The target is a surface-adhesin E family protein from Acinetobacter.

Target sequence: MKILLFSLGLMSISTVTVAQTVTVAQEWQLIAEDAYHQISLNTQTVASIQREEQNLLKVWTNWQVYTEQGPQDQLRGDFTMVMYYINCQSQTIAESSRTSYFANGLQRSSKASTWHDLRPVAENSLAAQIIKIACQAQQMN

Starting binder sequence: DEEVAEIEALLDQFLRPMDELADALEEVFEEEDEDDEDQEDKIELLKNVGQVTYQNFVDRVPDYRDLAAVAAAIRAKIEQLEEELELYRARRQ

Computed backbone of the complex, before any changes:
């Protein structure tokens, strides 16, 4: 499907766009910032799984560069999707995978999978905030 | 007319990767030998990427009110991914 044809039809579709923008914003909650990233968590896809007799949460986060230049030659808007496993009872977390993208959604890196060793986190750390929000989102579900 | 060409270039920048994302989703569903948890994770990843890419597009073109077709196309791809994920989960049960 050619992009040029979409441009010619824009006037007939304008009113639909406003309603759909709200839905995407409701799924992603900005939870923190670091030196280069705004970190958001998808509150609508927090899912419980059972692994090795533990009830874990699977949580997706988005790490989006907000500075003009980020690490590894990233630019503003480039983002990394990171999936975590979280144990809300023990307050432990493990990064399971990460994949980086250009701002337009083209994949920037191969998926890097990490080991699933759940570890406690420092008080007031970014990881502690991720656990807090994810476990709260589960309860509100 | 220069404005139209700029809008068309912006549309190409965002819609082409969204078509590639949809193709990647189709490839995931065609992989029959993968672990069910791994396949579900791939589908969720692609849906999340589509959502973030859509938001990046909306954030970068606040002054172009006539880009509803692009936004609708990106949203439709996201909805397609959501529907495919729901069907996949239903078949696993």
């Amino acid at each position: 499907m050619k992009i040029l044809l979409f441009s010619l039809g824009l006037m007939s579709i304008s009113t639909v766009t406003v309603a759909q923008t709200v839905t995407v914003a409701q799924e992603w909650q900005l939870i923190a910032e670091d030196a280069y990233h705004q970190i958001s968590l998808n509150t609508q896809t927090v899912a419980s799984i059972q692994r090795e007799e533990q009830n874990l949460l699977k949580v997706w986060t988005n790490w989006q560069v907000y500075t003009e230049q980020g690490p590894q030659d990233q630019l503003r808007g480039d983002f990394t999707m990171v999936m975590y496993y979280i144990n809300c009872q023990s307050q432990t977390i493990a990064e399971s995978s990460r994949t980086s993208y250009f701002a337009n959604g083209l994949q920037r890196s191969s998926k890097a999978s990490t080991w699933h060793d759940l570890r406690p986190v420092a008080e007031n750390s970014l990881a502690a905030q991720i656990i807090k929000i994810a476990c709260q989102a589960q309860q509100m579900n | 007319d220069e404005e139209v060409a700029e809008i068309e270039a912006l549309l190409d920048q965002f819609l082409r990767p969204m078509d590639e994302l949809a193709d990647a989703l189709e490839e995931v569903f065609e992989e029959e030998d993968e672990d069910d948890e791994d396949q579900e994770d791939k589908i969720e990843l692609l849906k999340n990427v589509g959502q973030v890419t859509y938001q990046n597009f909306v954030d970068r073109v606040p002054d172009y009110r006539d880009l509803a077709a692009v936004a609708a196309a990106i949203r439709a791809k996201i909805e397609q991914l959501e529907e495919e994920l729901e069907l996949y989960r239903a078949r696993r049960q």

Every structure and effect described here comes from comparing computer predictions, and none is measured.

## Variant 1: L67R

Q: How does L67R in the starting binder, the first reference, alter its interaction with the target?

A: The predicted interaction is essentially unaltered, so the reference stays. Neither leucine nor arginine at this helix 3 position holds a steady target contact. Binder E44 loses its salt bridge to target K58, apparently at little cost.

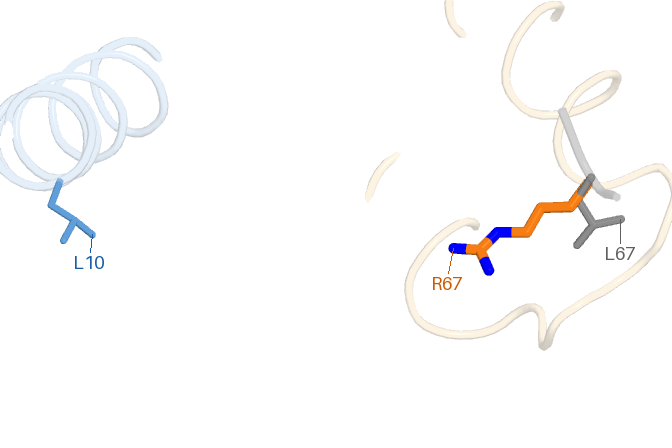
L67R near target L10, with the old side chain gray, the new one orange and the target blue. Only one of the repeated predictions is pictured each time, with dashes for its possible hydrogen bonds; the discussion ignores those that don't recur across predictions.

## Variant 2: D12A

Q: Is D12A expected to bind less well than the reference?

A: No, comparable binding is expected, and the reference stays. The swap removes a negative charge from a helix 1 position that has no steady target contact either way. The pose shifts, breaking the salt bridge from binder K47 to target E27.

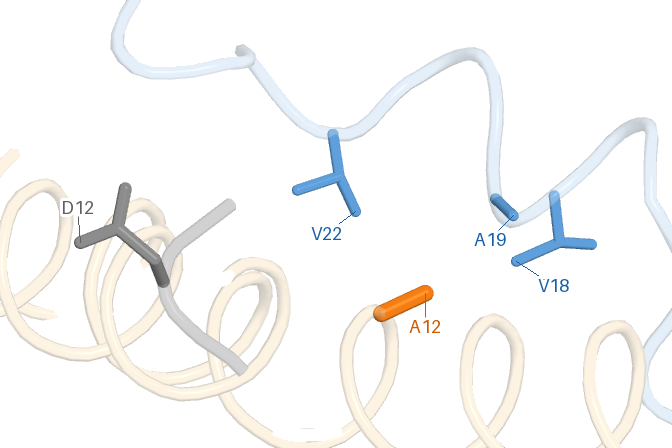
D12A near target V18, A19 and V22, with the old binder laid onto the new pose.

## Variant 3: P17G

Q: Could P17G cost the binder some of its predicted grip?

A: No, the predicted grip tightens, and this variant becomes the reference. In helix 1, P17 rests against target N104, whereas glycine only grazes the N104–L106 loop. The binder repositions and its E20 settles against target L106, although binder K47 loses its salt bridge to target E27 and binder Y54 leaves target V24. Removing the rigid proline ring may let the helix fit better beside the loop.

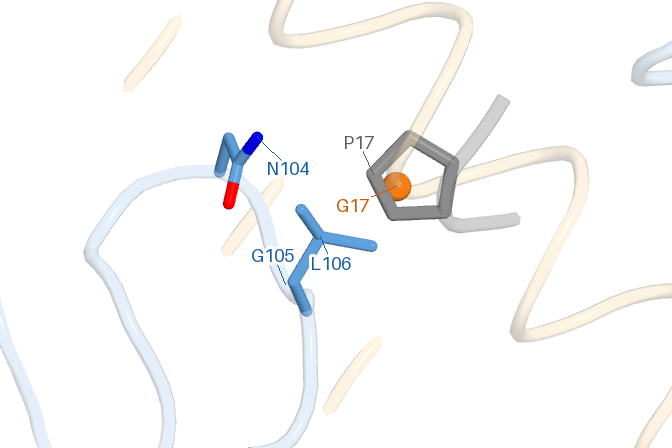
P17G beside target N104, G105 and L106.

## Variant 4: F14Y

Q: Is F14Y worth making?

A: Probably not; binding is predicted to fall sharply. F14, in helix 1, brushes target N104, but tyrosine makes no steady contact. As the pose moves, binder Q13 loses its backbone hydrogen bond to target N104, binder E20 leaves target L106, and binder N48 loses its hydrogen bond to target N42. The added hydroxyl may disturb how helix 1 sits.

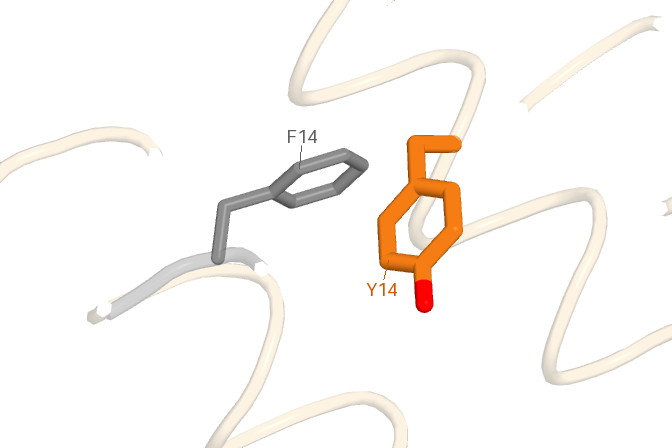
F14Y, with the old binder laid onto the new pose and no target residue close enough to draw.

## Variant 5: I78L

Q: What does I78L do to the interaction?

A: The predicted interaction is diminished. Neither residue at this helix 3 position steadily touches the target, yet the pose changes and binder Q13 and E20 lose their contacts with target N104 and L106. Moving the side chain's branch point may alter packing between the binder's helices.

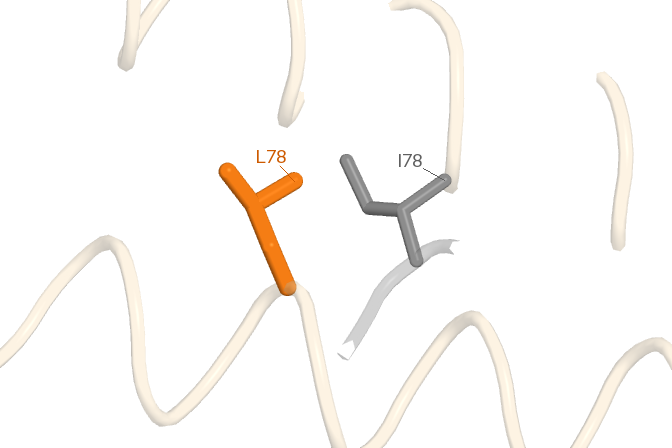
I78L, with the old binder overlaid on the new pose and no target residue within drawing range.

## Variant 6: E82Y

Q: Is E82Y predicted to bind less well than the reference?

A: Yes, much weaker binding is predicted. Neither glutamate nor the bulky tyrosine has a steady target contact from this helix 3 site, so local contacts don't explain the drop. The shifted binder loses the links from its Q13, E20 and N48 to target N104, L106 and N42, respectively.

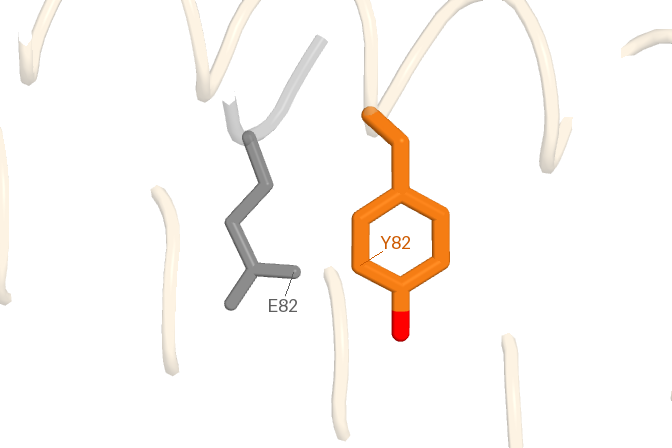
E82Y, with the old binder laid onto the new pose and no target residue near enough to show.

## Variant 7: L11F

Q: Could L11F loosen the binder's modelled hold?

A: No, the modelled hold stays about as before, and the reference is kept. The pose moves, but neither side chain at this helix 1 position steadily engages the target. The larger ring seems tolerated without adding anything.

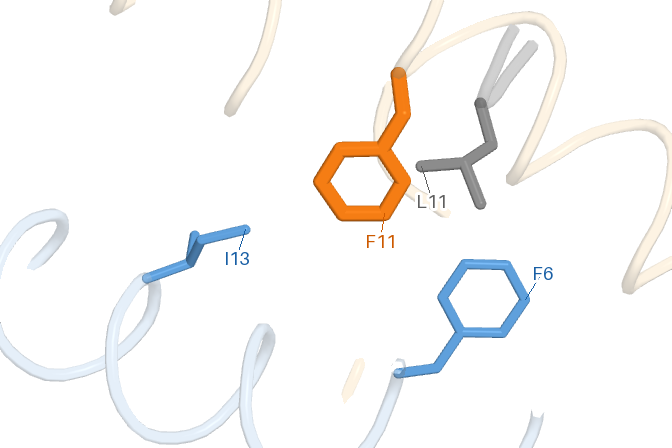
L11F near target F6 and I13, with the old binder overlaid on the new pose.

## Variant 8: K77L

Q: Does K77L pay off?

A: Probably not; a fall in binding is predicted. K77, in helix 3, has no steady target contact, while leucine skims target N104 and G105. Binder N48 gains packing against target W60 in the altered pose, but binder Q13 and E20 lose their contacts with target N104 and L106. Those losses may outweigh the gains.

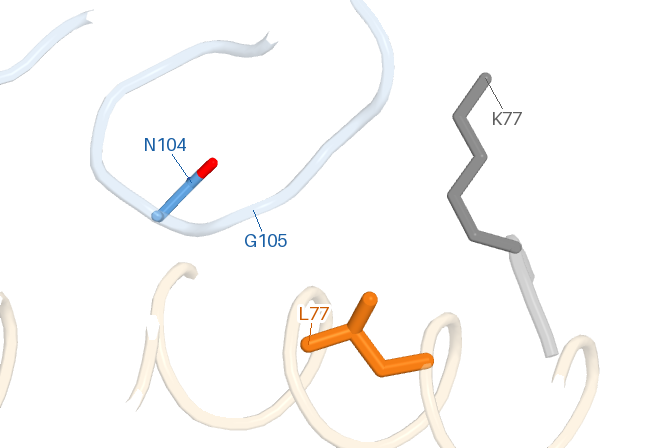
K77L beside target N104 and G105.

## Variant 9: E20D

Q: How does E20D change the interaction?

A: The computed interaction is about the same, and the reference stays. Aspartate keeps the negative charge and, though shorter, still lies against target L106 from helix 1. The pose adjusts, bringing binder F14 against target A103. Glutamate's extra length appears unnecessary.

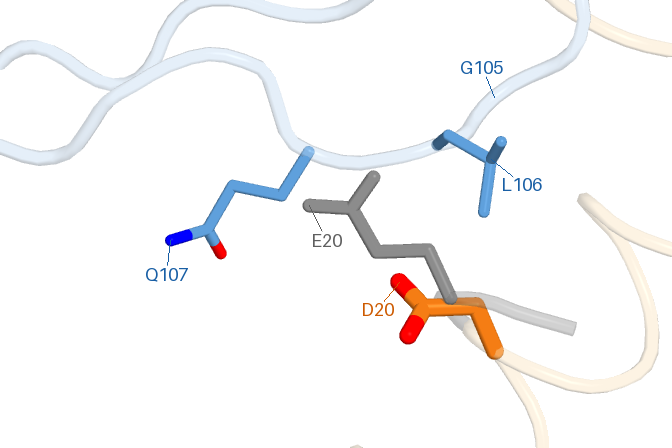
E20D beside target G105, L106 and Q107.

## Variant 10: Q13D and N48L

Q: Is Q13D with N48L expected to bind less well than the reference?

A: No, better binding is expected, and this variant becomes the reference. In helix 1, Q13's backbone hydrogen bond to target N104 gives way to D13 both hydrogen bonding and packing with that residue. In helix 2, L48 gives up asparagine's hydrogen bond to target N42, keeps target W28 and M81, and adds target W60. Leucine plausibly suits this patch of tryptophans and methionine better than a polar amide does.

In the new pose, binder E44 and Y54 gain packing on target T45 and I13, while binder Q51 loses its hydrogen bond to target W28 and binder V52 leaves target M81. Neither swap can be credited alone.

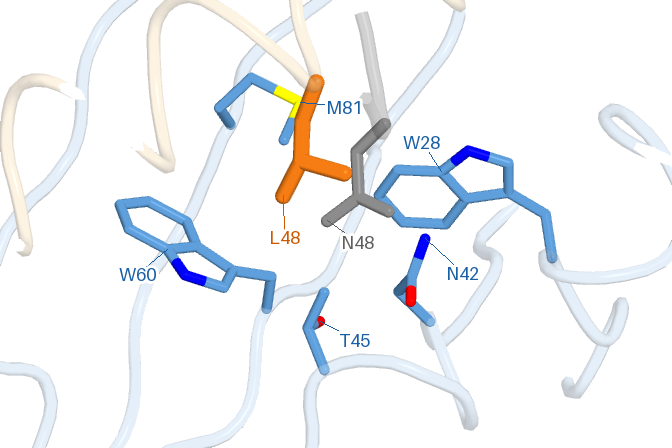
N48L among target W28, N42, T45, W60 and M81.

## Variant 11: F14Y and R16E

Q: Could F14Y with R16E cost the binder some of its predicted grip?

A: Yes, the predicted grip loosens greatly. In helix 1, F14 lightly touches target N104, and R16 target N104 and L106; neither replacement holds a steady contact. Binder D13, E20 and Y54 lose their packing on target N104, L106 and I13, although binder K77 gains a hydrogen bond to the backbone of target G105. F14Y alone was very costly in the previous reference, so the charge reversal need not be responsible.

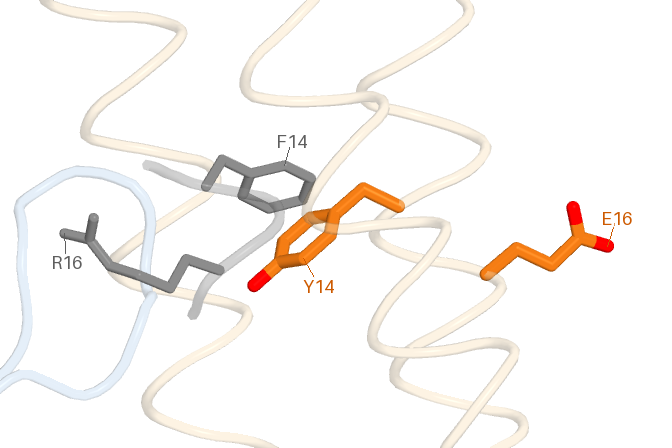
R16E and F14Y, with the old binder laid onto the new pose and no target residue close enough to draw.

## Variant 12: Y88F

Q: Is Y88F worth trying?

A: Probably not; binding is predicted to weaken. Y88, late in helix 3, leans on target M1, and phenylalanine loses that contact. The hydroxyl may help position the ring there. Binder Q51 regains its hydrogen bond to target W28 as the pose shifts, evidently without compensating.

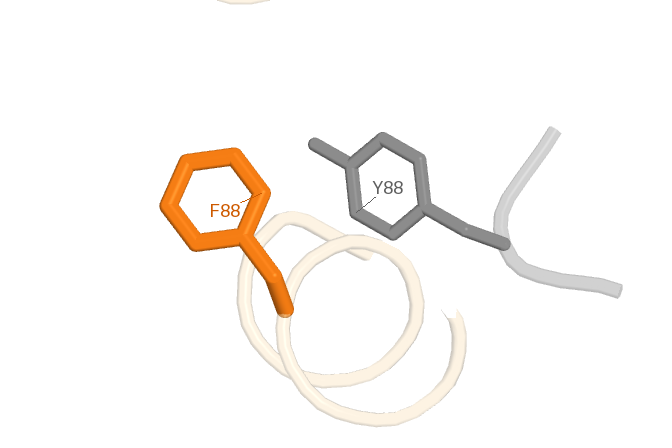
Y88F, with the old binder overlaid on the new pose and no target residue within drawing range.

## Variant 13: V52I and Q55S

Q: How do V52I and Q55S together alter the interaction?

A: The predicted interaction is greatly diminished. In the reference, helix 2 sets V52 against target W28, N62 and F79, while Q55 grazes target T21. The swaps enlarge the first side chain and shorten the second. The variant cannot be placed reliably on the target, so its contacts are unknown and this result alone implicates neither swap in particular.

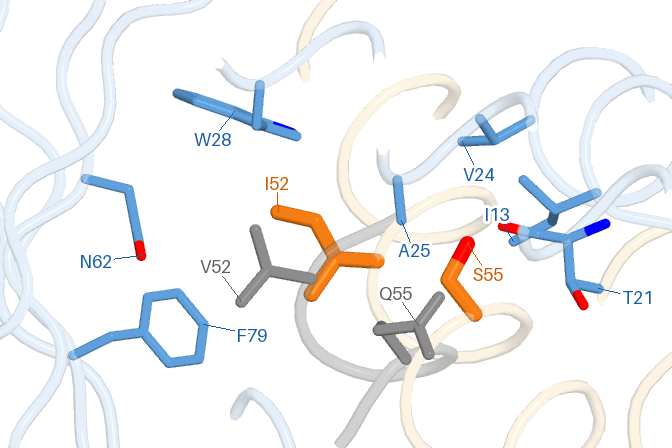
V52I and Q55S, laid onto the earlier design's pose near target I13, T21, V24, A25, W28, N62 and F79.

## Variant 14: E20S and V52I

Q: Is E20S with V52I predicted to bind less well than the reference?

A: No, comparable binding is predicted, and the reference stays. Serine only brushes target L106, where glutamate packed. I52 keeps valine's contacts with target W28, N62 and F79 and also reaches M81, while binder Y54 slips off target I13. Isoleucine apparently fits, which points to Q55S, or its pairing with V52I, as the trouble in the previous variant. Opposing effects could still be cancelling here.

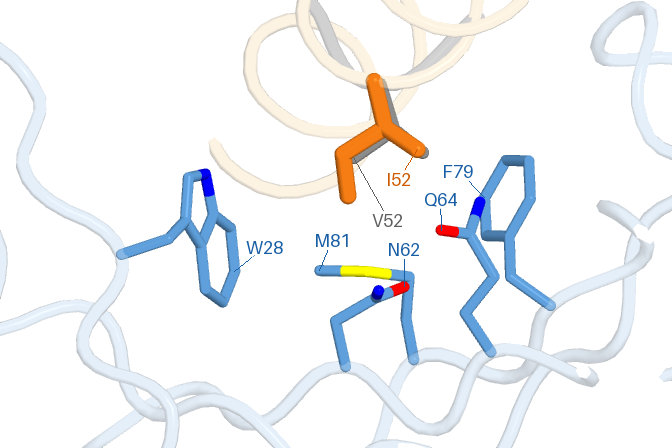
V52I among target W28, N62, Q64, F79 and M81.

## Variant 15: L48V and E83Q

Q: Could L48V with E83Q loosen the modelled grip?

A: Yes, the modelled grip loosens. The shorter valine still meets target W28 and M81 but no longer reaches W60. Binder E44 also loses its hydrogen bond to target W60 and its packing on target T45. Position 83, in helix 3, has no steady target contact either way, so L48V is the likelier cause, though it is not tested alone.

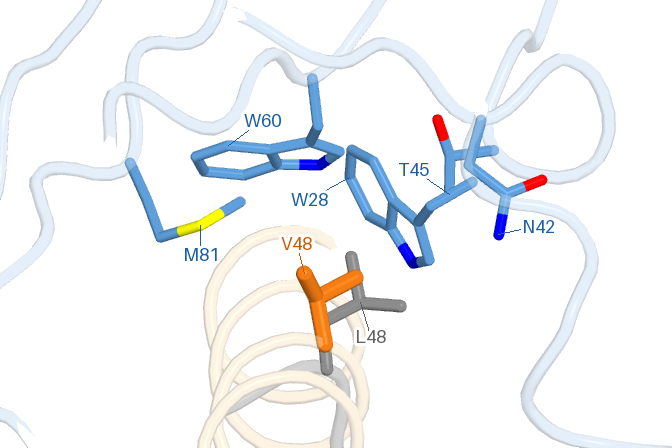
L48V among target W28, N42, T45, W60 and M81.

## Variant 16: L21F and E83D

Q: Are L21F and E83D worth making together?

A: Probably not; weaker binding is predicted. L21, in helix 1, just reaches target L5, whereas the bulkier phenylalanine has no steady contact. Neither acid at binder position 83 engages the target. The pose shifts, but these small contact changes don't explain the decline.

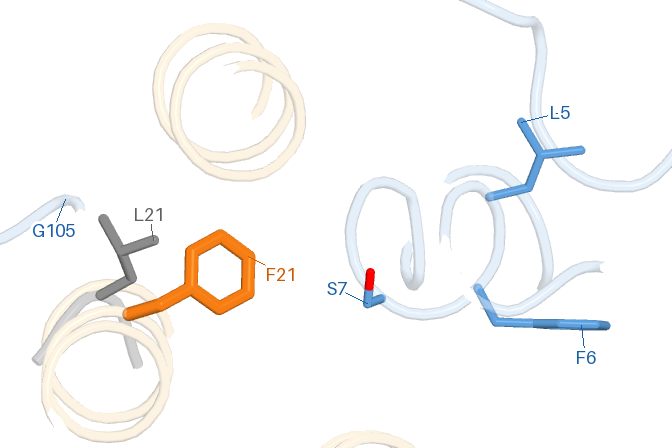
L21F near target L5, F6, S7 and G105.

## Variant 17: E20L and E84L

Q: What do E20L and E84L do to the interaction?

A: The computed interaction is diminished. Despite being hydrophobic, L20 makes only a glancing contact with target L106, where glutamate packed. In helix 3, L84 loses glutamate's faint contacts with target M1 and K2. Binder F14 moves against target A103 and N104, but binder Y54 leaves target I13. Either lost negative charge could contribute.

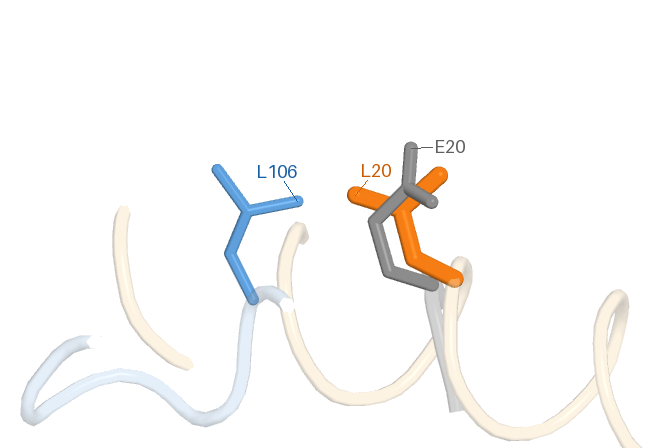
E20L beside target L106.

## What this target wants

The best design is variant 10, which carries Q13D, P17G and N48L and is predicted to bind far better than the start.

Final binder sequence: DEEVAEIEALLDDFLRGMDELADALEEVFEEEDEDDEDQEDKIELLKLVGQVTYQNFVDRVPDYRDLAAVAAAIRAKIEQLEEELELYRARRQ

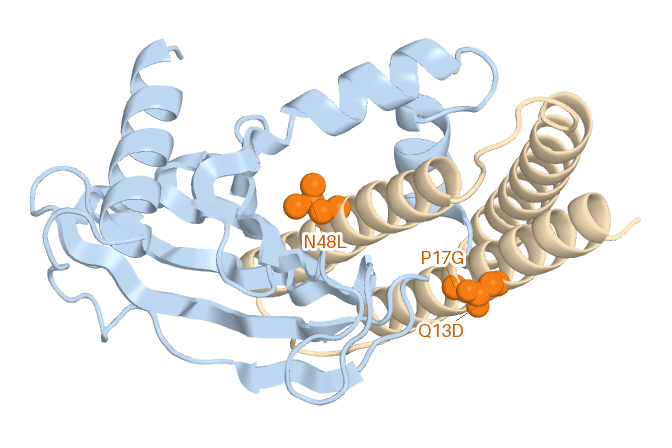
The final complex, with the target pale blue, the binder pale orange and side chains that differ from the start as orange spheres.

The predictions favor a hydrophobic face on binder helix 2, with L45, L48, V49 and V52 covering target strand residues W28, W60, F79, M81 and Y101. Position 48 seems to want leucine's reach, while 52 appears to accept valine or isoleucine. Polar residues flank this face: binder E37 and D41 form salt bridges with target R51 and K58, and binder E44 and N56 hydrogen bond to target W60 and Q64. These flanking positions are not varied, so their ideal side chains remain untested.

Beside the target's N104–L106 loop, the predictions favor glycine over proline at binder position 17, phenylalanine at 14, either acid at 20, and D13 in combination with L48. Binder Y88 is favored against target M1.

The predictions argue against tyrosine at binder positions 14 and 82, leucine at 77 and 78, and, less certainly, serine at 55. Even positions without a steady target contact call for care, since several costly swaps there coincide with helix 1 losing its hold on the target loop.